# Side-chain changes in a minibinder against dUTPase

A tryptophan on a strand of dUTPase, the enzyme that hydrolyses dUTP, is the landmark of this site. Charged and polar residues precede it in the sequence, and a stretch containing proline, glycine and tyrosine follows. The binder is a helical miniprotein of 68 residues.

Target sequence: MKLERLFEIQKTLDEKIVENKGLQGENLLDKKVLALQVELGECANEYRVFKFWSNDQEPRTAWKQPSYRGGYIERNLVLEEYVDCLHFILSIGLELSISGNVVRNERFNKNRNVIQQFTSMFVAISDLLGNIWLDRPAGIVDQYHDMVTQFILLGEKLGFTGEQIEQAYLDKNKVNHERQANGY

Starting binder: DPGLTPIEFVNKVAREYMAPVEDPDDAADLHQSLGEFLTEVIQEDPDPKVRATALRNLIELRALVAAQ

A model of the two together, with the target as the first chain:
């Protein structure tokens, strides 16, 4: 997955939202971080393995959606929520003026299980937010790179390839553009 | 069964996805899936009888969700 290209694609959507909602000059950073935390929770909810109280802990990767054309289509609900996180991750980077090659391969820790990787992602988001609040520019850059690195590792733990993620991002980006064109 | 009419299919899906389940998270997922399907039928199906069937089921779904 080539994050540099995805930052460029995300920038076009972000500019459209700002224009359509009249948000020029507004600082959206805290709202975007909260939105990312919400989407990450929703991704964990669709993955379901932490739900020790439930009889159904199966990840929703092959959800049967009924179609108006008859029969069913298959949706990967975990991948959809993962891509929702990716949209906010890219948007946060653009607002911080951080883009390009942000993955730090030397910080990959493949020994975590998927639950630990989810919680490591929440820790990474919180560490970024702490550096933002304390106005620590070098810490912000470092923590943004770490957060992206933890997110890429999460995608591996969830079983996604870079190609799956990129295609799902492009599909969702098209839907988001259509929503802006229709006044959503 | 390949003999289902569009109306029969809409009603079958609605009954299955509104049926009581033990896990509230599963109920929420099924109700969300059904709502998207019924909305799509209302918007896209060329037959006004099929669209009307989907609308009746959507009203019932909204009432069910509101009662929870």
């Amino acid at each position: 997955m080539k994050l540099e290209r995805l930052f460029e694609i995300q920038k076009t959507l972000d500019e459209k939202i700002v224009e359509n909602k009249g948000l020029q000059g507004e600082n959206l950073l805290d709202k975007k971080v909260l939105a990312l935390q919400v989407e990450l929770g929703e991704c964990a909810n669709e993955y379901r393995v932490f739900k020790f109280w439930s009889n159904d802990q199966e990840p929703r990767t092959a959800w049967k959606q009924p179609s108006y054309r008859g029969g069913y289509i298959e949706r990967n609900l975990v991948l959809e929520e993962y891509v929702d996180c990716l949209h906010f991750i890219l948007s946060i980077g653009l607002e911080l003026s951080i883009s390009g090659n942000v993955v730090r391969n030397e910080r990959f820790n493949k020994n975590r299980n998927v639950i630990q990787q989810f919680t490591s992602m929440f820790v990474a988001i919180s560490d970024l937010l702490g550096n933002i609040w304390l106005d620590r520019p070098a810490g912000i850059v470092d923590q943004y790179h770490d957060m992206v690195t933890q997110f890429i590792l999460l995608g591996e733990k969830l079983g996604f390839t870079g190609e799956q993620i990129e295609q799902a991002y492009l599909d969702k980006n098209k839907v988001n553009h259509e929503r802006q064109a229709n006044g959503y | 069964d390949p003999g289902l009419t569009p109306i029969e299919f809409v009603n079958k899906v609605a009954r299955e996805y509104m049926a009581p389940v033990e896990d509230p998270d599963d109920a929420a997922d099924l109700h969300q899936s059904l709502g998207e399907f019924l909305t799509e039928v209302i918007q896209e199906d060329p037959d006004p009888k099929v669209r009307a069937t989907a609308l009746r089921n959507l009203i019932e779904l909204r009432a069910l969700v509101a009662a929870q």

Every structure here is predicted, and every binding outcome is computed from those structures, not measured. Each trial changes the current lead, which at first is the starting binder.

## Trial 1

Problem: Assume Tyr17→Glu/Glu22→Lys is introduced. Is binding predicted to drop?

Solution: Yes, it is predicted to drop sharply. In the current lead, Tyr17 on helix 1 hydrogen-bonds to the target's Lys64 backbone and rests against its Pro66, while loop residue Glu22 only grazes target Asn55. The variant cannot be placed reliably. Losing the ring is a plausible cause, but neither change is tested alone.

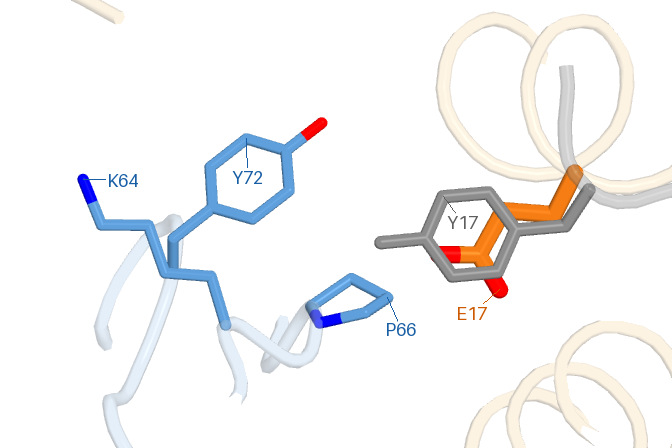
Tyr17→Glu, with the old side chain gray, the new one orange, and target Lys64, Pro66 and Tyr72 blue. In every panel, a dashed line is a polar contact in that particular model; some don't hold up in repeat predictions, and the text doesn't count them.

## Trial 2

Problem: Leu30→Val/Glu36→Gln: good idea or bad idea for binding?

Solution: Bad idea; predicted binding falls steeply. On helix 2, Leu30 lies against target Trp63, and Glu36 forms a salt bridge with target Arg75. Valine is shorter and less suited to helices, and glutamine is uncharged. Either could matter, and no dependable model of the complex emerges.

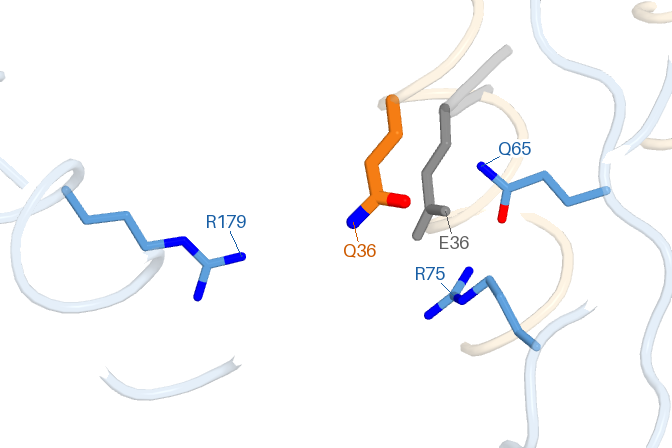
Glu36→Gln with target Gln65, Arg75 and Arg179.

## Trial 3

Problem: Sort Phe9→Met into one of three predicted bins: stronger binder, weaker binder or no change.

Solution: A much weaker binder, by prediction. Phe9 on helix 1 covers target Gly70, Gly71 and Tyr72. Glycines leave the backbone accessible, which probably suits a flat ring better than a flexible chain, though methionine's placement is uncertain.

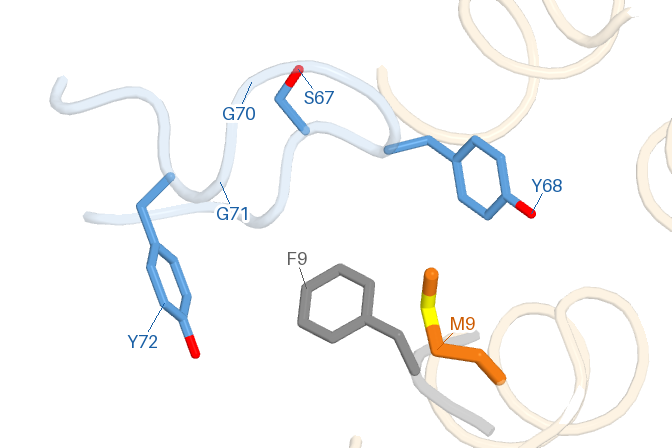
Phe9→Met with target Gly70, Gly71 and Tyr72.

## Trial 4

Problem: Would the Asn11→Glu/Leu30→Lys variant be predicted to bind less well than the current lead?

Solution: Yes, far weaker binding is predicted. Asn11 on helix 1 has no consistent partner, whereas Leu30 touches target Trp63. Both changes introduce charge, but without a trustworthy bound structure, the contacts cannot say which is responsible.

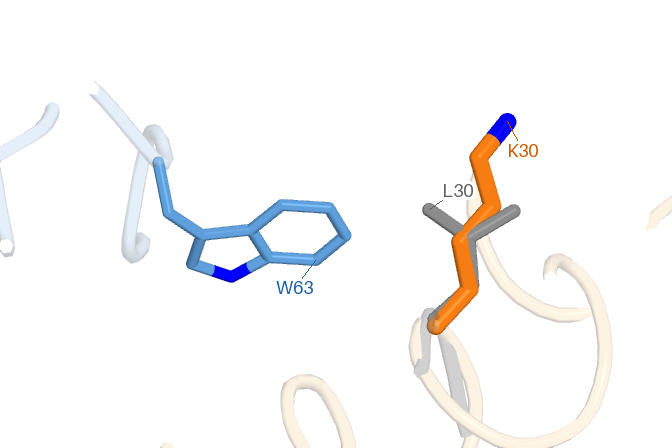
Leu30→Lys beside target Trp63, with the variant overlaid on the current lead's pose.

## Trial 5

Problem: Does Val41→Trp weaken the modelled interaction?

Solution: Yes, the modelled interaction weakens greatly. Val41 on helix 2 sits against Tyr68 in a target loop. The much larger indole may not fit there, although the variant settles into no clear arrangement that would confirm crowding.

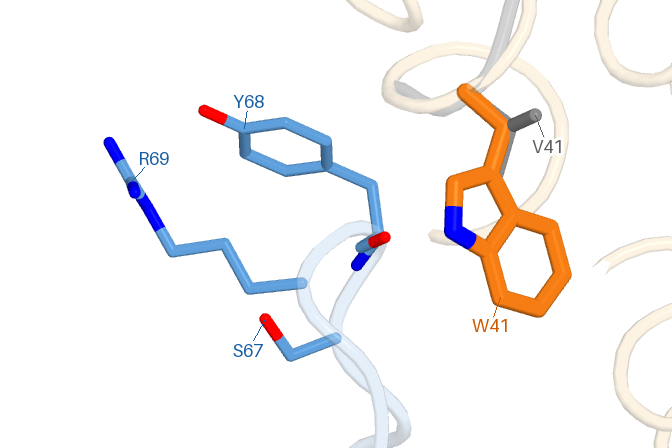
Val41→Trp overlaid on the current lead's pose, with target Ser67, Tyr68 and Arg69.

## Trial 6

Problem: Suppose Val13→Thr/Ser33→Tyr is introduced. Is binding predicted to fall?

Solution: Yes, a large fall is predicted. Val13 on helix 1 contacts target Pro66. Ser33 on helix 2 nestles against target Trp63 and hydrogen-bonds to it and to target Gln65. Threonine adds polarity to a nonpolar contact, and tyrosine adds bulk at close quarters. With the variant's position unresolved, either remains suspect.

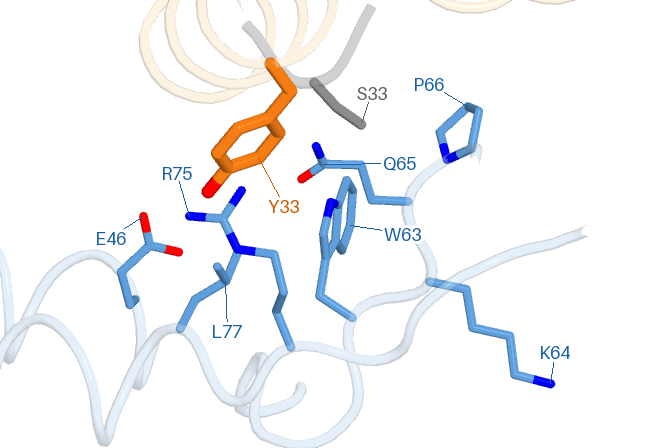
Ser33→Tyr with target Trp63, Gln65, Arg75 and Leu77.

## Trial 7

Problem: Is Ser33→Ala a good or a bad idea for binding?

Solution: A bad idea; computed binding drops heavily. Alanine is small and favors helices, but lacks the hydroxyl that bonds to target Trp63 and Gln65. No reliable complex is obtained, suggesting that small size alone is insufficient here.

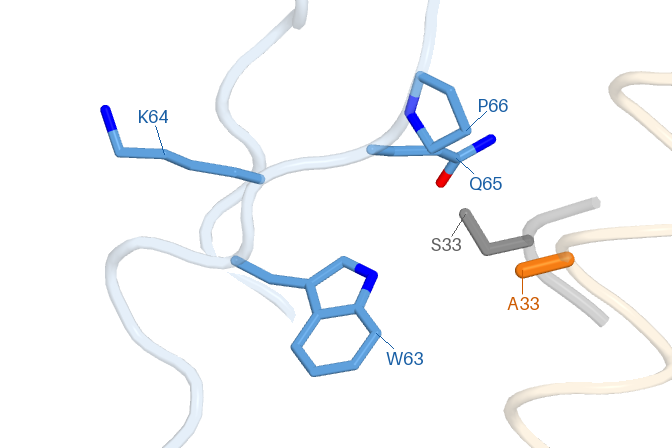
Ser33→Ala with target Trp63 and Gln65.

## Trial 8

Problem: Where is Phe37→Pro predicted to belong: stronger binder, weaker binder or no change?

Solution: It is predicted to be far weaker. Phe37 spans target Pro66, Ser67 and Tyr68. Proline removes that aromatic surface and may also distort helix 2, though the variant's docking is too uncertain to tell.

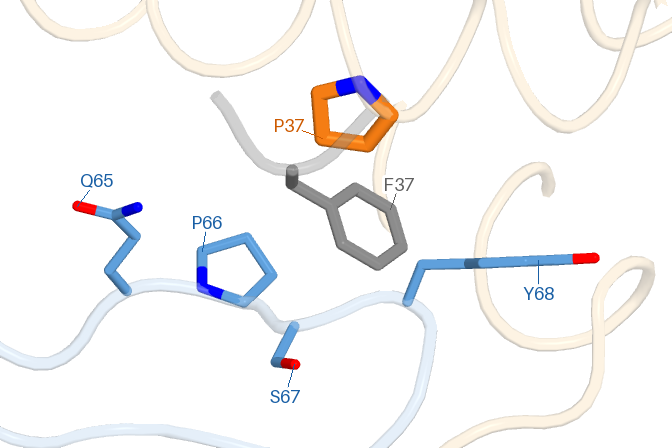
Phe37→Pro with target Pro66, Ser67 and Tyr68.

## Trial 9

Problem: Is Ser33→Ala/Glu44→Arg expected to bind less well than the current lead?

Solution: Yes, weaker binding is expected. The Ser33 hydroxyl disappears again, and position 44, which touches target Tyr68 from helix 2, reverses charge. The loss is milder than with Ser33→Ala alone, so arginine may compensate partly, but no credible bound model shows how.

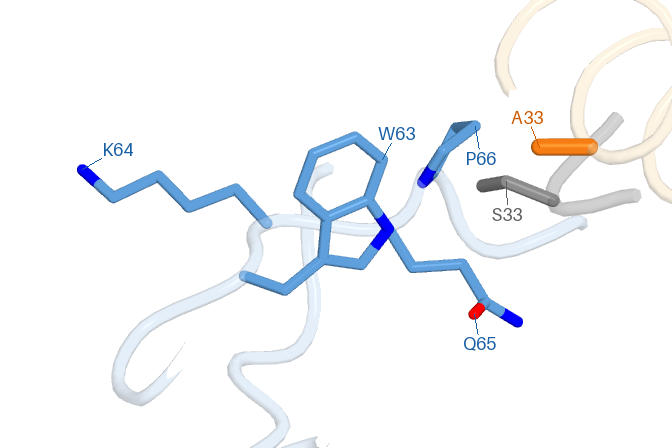
Ser33→Ala with target Trp63, Lys64, Gln65 and Pro66.

## Trial 10

Problem: Does Phe37→Asp weaken the predicted interaction?

Solution: Yes, the predicted interaction weakens severely. A short carboxylate replaces the ring lying across target Pro66, Ser67 and Tyr68, and the binder finds no well-defined position. Lost packing and the cost of burying a charge are likely reasons.

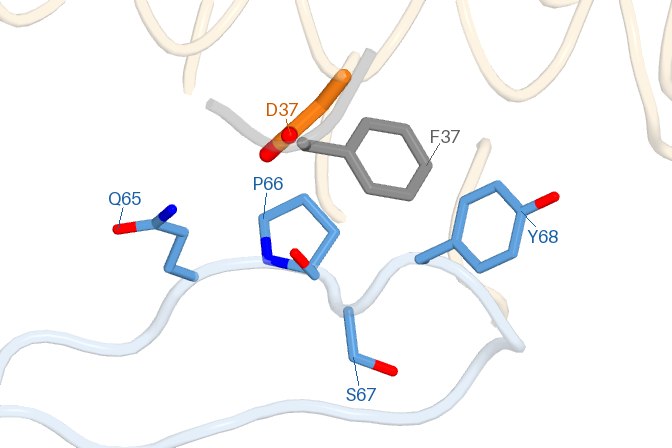
Phe37→Asp with target Pro66, Ser67 and Tyr68.

## Trial 11

Problem: Assume Asp29→Arg is introduced. Is binding predicted to drop?

Solution: No, it is predicted to rise, and this variant becomes the current lead. Asp29 on helix 2 touches target Trp63 and forms a salt bridge with target Arg60, but sits near the target's negative Glu46. Arg29 instead lies along target Arg60, Trp63 and Leu77. Broader packing and relief of that repulsion apparently outweigh the lost bridge and the nearby positive charge of target Arg75.

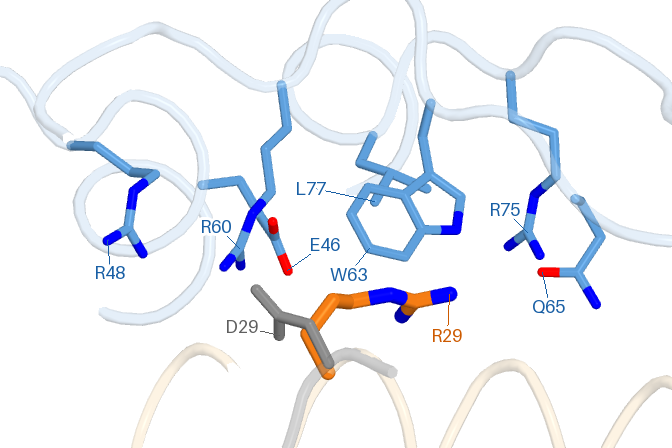
Asp29→Arg with target Glu46, Arg60, Trp63, Arg75 and Leu77.

## Trial 12

Problem: Asp26→Thr/Leu30→Lys: good idea or bad idea for binding?

Solution: Good idea; predicted affinity rises, and both changes join Arg29 in the current lead. Asp26 on helix 2 forms salt bridges with target Arg48 and Arg60 but lies near the like-charged target Asp56. Neutral Thr26 hydrogen-bonds to Asp56 and Arg60, plausibly a better match for this patch of mixed charge. Lys30 keeps leucine's contact with target Trp63.

Elsewhere, binder Glu16 gains a hydrogen bond to target Tyr72, and binder Tyr17 now leans on that ring. Binder Ser33 loses its packing against Trp63, and binder Glu40 its bond to the target's Tyr68 backbone. Neither change earns sole credit, but Lys30, also present in trial 4, is evidently acceptable in this setting.

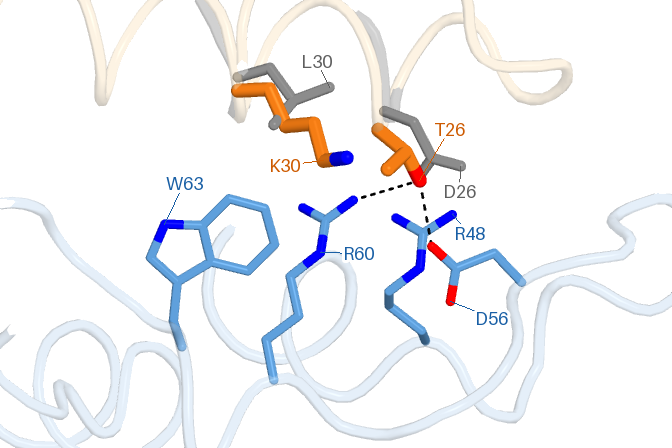
Asp26→Thr/Leu30→Lys with target Arg48, Asp56, Arg60 and Trp63.

## Trial 13

Problem: Sort Phe9→Arg/Arg29→Asp by predicted effect: stronger binder, weaker binder or no change?

Solution: A weaker binder is predicted. Arg9 hydrogen-bonds to the target backbone at Ser67 and Gly71 and still covers the glycines, but loses target Tyr72. Asp29 regains its bridge to target Arg60, returns beside target Glu46 and gives up target Leu77. Binder Asp45 picks up target Tyr68, while binder Asp23 nears the like-charged target Asp56. Undoing trial 11 probably contributes; the share of Arg9 is unknown.

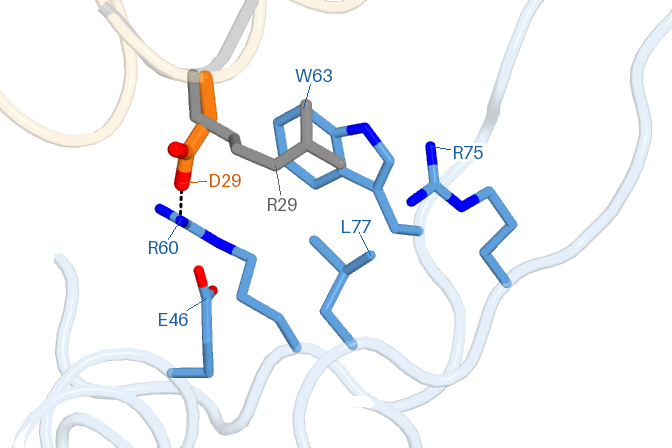
Arg29→Asp with target Glu46, Arg60, Trp63 and Leu77.

## Trial 14

Problem: Would the Thr26→Trp variant be expected to bind less well than the current lead?

Solution: Yes, much weaker binding is predicted. Trp26 presses against target Asp56, Arg60 and Trp63, and binder Ser33 recovers its packing, but threonine's hydrogen bonds vanish. Covering charged groups without offering them polar partners is probably costly.

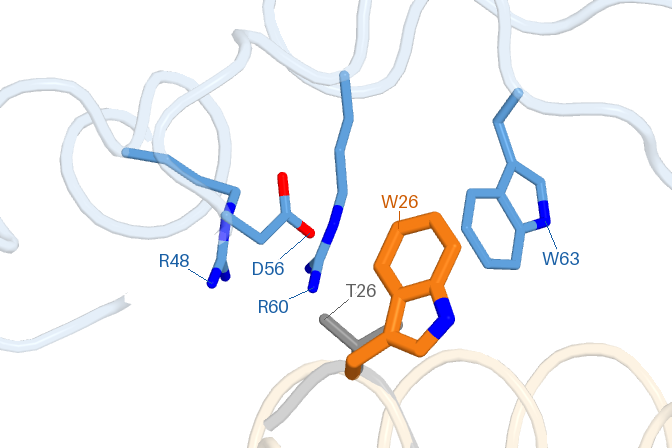
Thr26→Trp with target Asp56, Arg60 and Trp63.

## Trial 15

Problem: Does Glu40→Tyr weaken the computed interaction?

Solution: Yes, the computed interaction weakens. Both side chains rest against target Tyr68 from helix 2, so the contacts do not explain the loss.

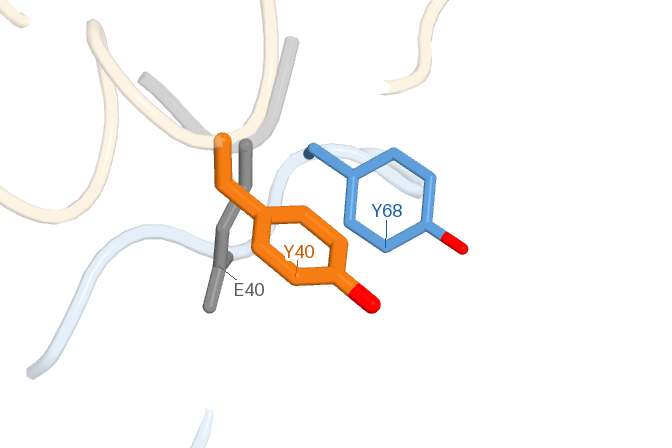
Glu40→Tyr beside target Tyr68.

## Trial 16

Problem: Suppose Asp1→Pro/Phe37→Trp is introduced. Is binding predicted to drop?

Solution: Yes, a steep drop is predicted. Binder position 1 makes no lasting contact either way. Trp37 keeps target Pro66 and Ser67 and bonds to the latter's backbone, but both it and binder Glu40 lose target Tyr68. That loss is the likelier cause, though the changes are not separated.

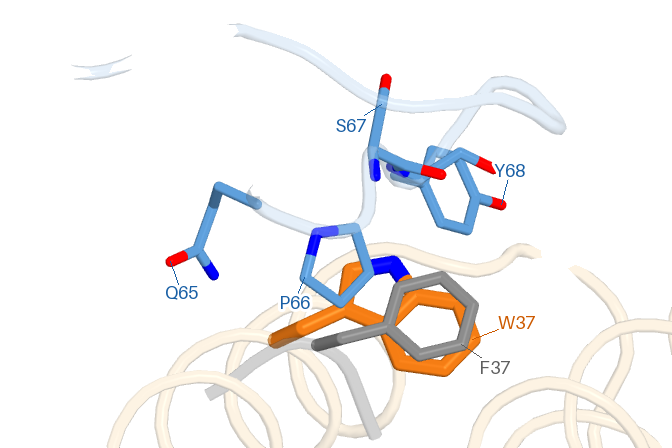
Phe37→Trp with target Pro66, Ser67 and Tyr68.

## Trial 17

Problem: Ala52→Glu: good idea or bad idea for binding?

Solution: Neither, really. Predicted binding holds about steady, and the change is not kept. This helix 3 position has no stable target contact with either side chain, which probably explains the tolerance.

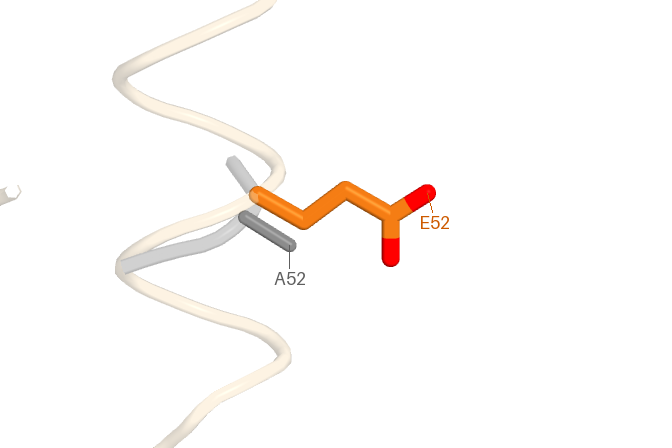
Ala52→Glu, with no target residue near enough to draw.

## Trial 18

Problem: Which bin is predicted for Arg29→Ile: stronger binder, weaker binder or no change?

Solution: Weaker binder, by prediction. Ile29 retains target Trp63 and Leu77 and avoids the like charge near target Arg75, but no longer reaches target Arg60. Arginine's length therefore seems to matter.

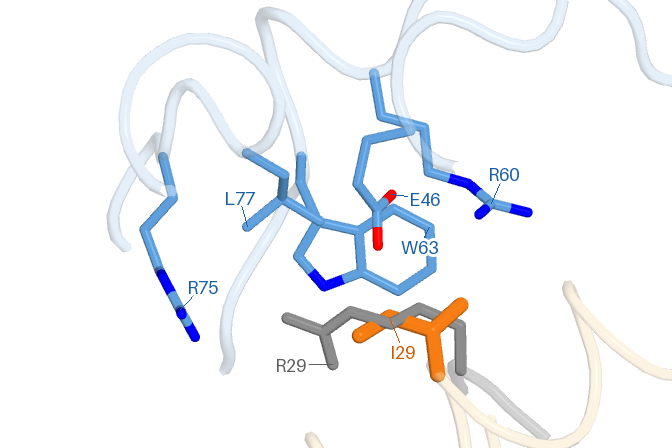
Arg29→Ile with target Arg60, Trp63, Arg75 and Leu77.

## What this target wants

The best design overall comes from trial 12, carries Asp26→Thr/Asp29→Arg/Leu30→Lys, and is predicted to bind far better than the start, with a confidently modelled interface.

Final binder: DPGLTPIEFVNKVAREYMAPVEDPDTAARKHQSLGEFLTEVIQEDPDPKVRATALRNLIELRALVAAQ

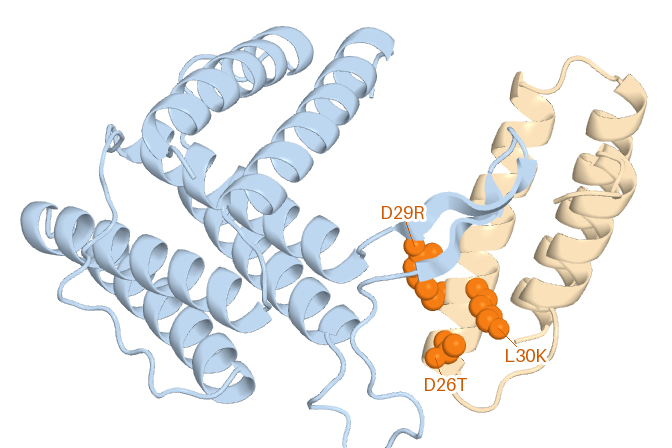
The whole final complex, with the target pale blue, the binder pale orange and side chains that differ from the start as orange spheres.

Around target Trp63, the predictions favor a hydrogen-bonding serine at binder position 33 and a long arginine at 29. They also favor small, polar Thr26 facing target Asp56 and Arg60, together with Lys30 against the tryptophan.

Along the target stretch from Pro66 to Tyr72, they favor phenylalanine at binder positions 9 and 37, compact valine at 41 and glutamate over tyrosine at 40. Binder Val13, Tyr17 and Glu36 look worth keeping, though they are changed only in pairs. The salt bridges from binder Asp23 and Asp25 to target Arg48 and Lys51 remain untested.

The predictions disfavor an acid near target Glu46, loss of the binder's Ser33 hydroxyl, replacement of its Phe9 or Phe37, and tryptophan at 26 or 41.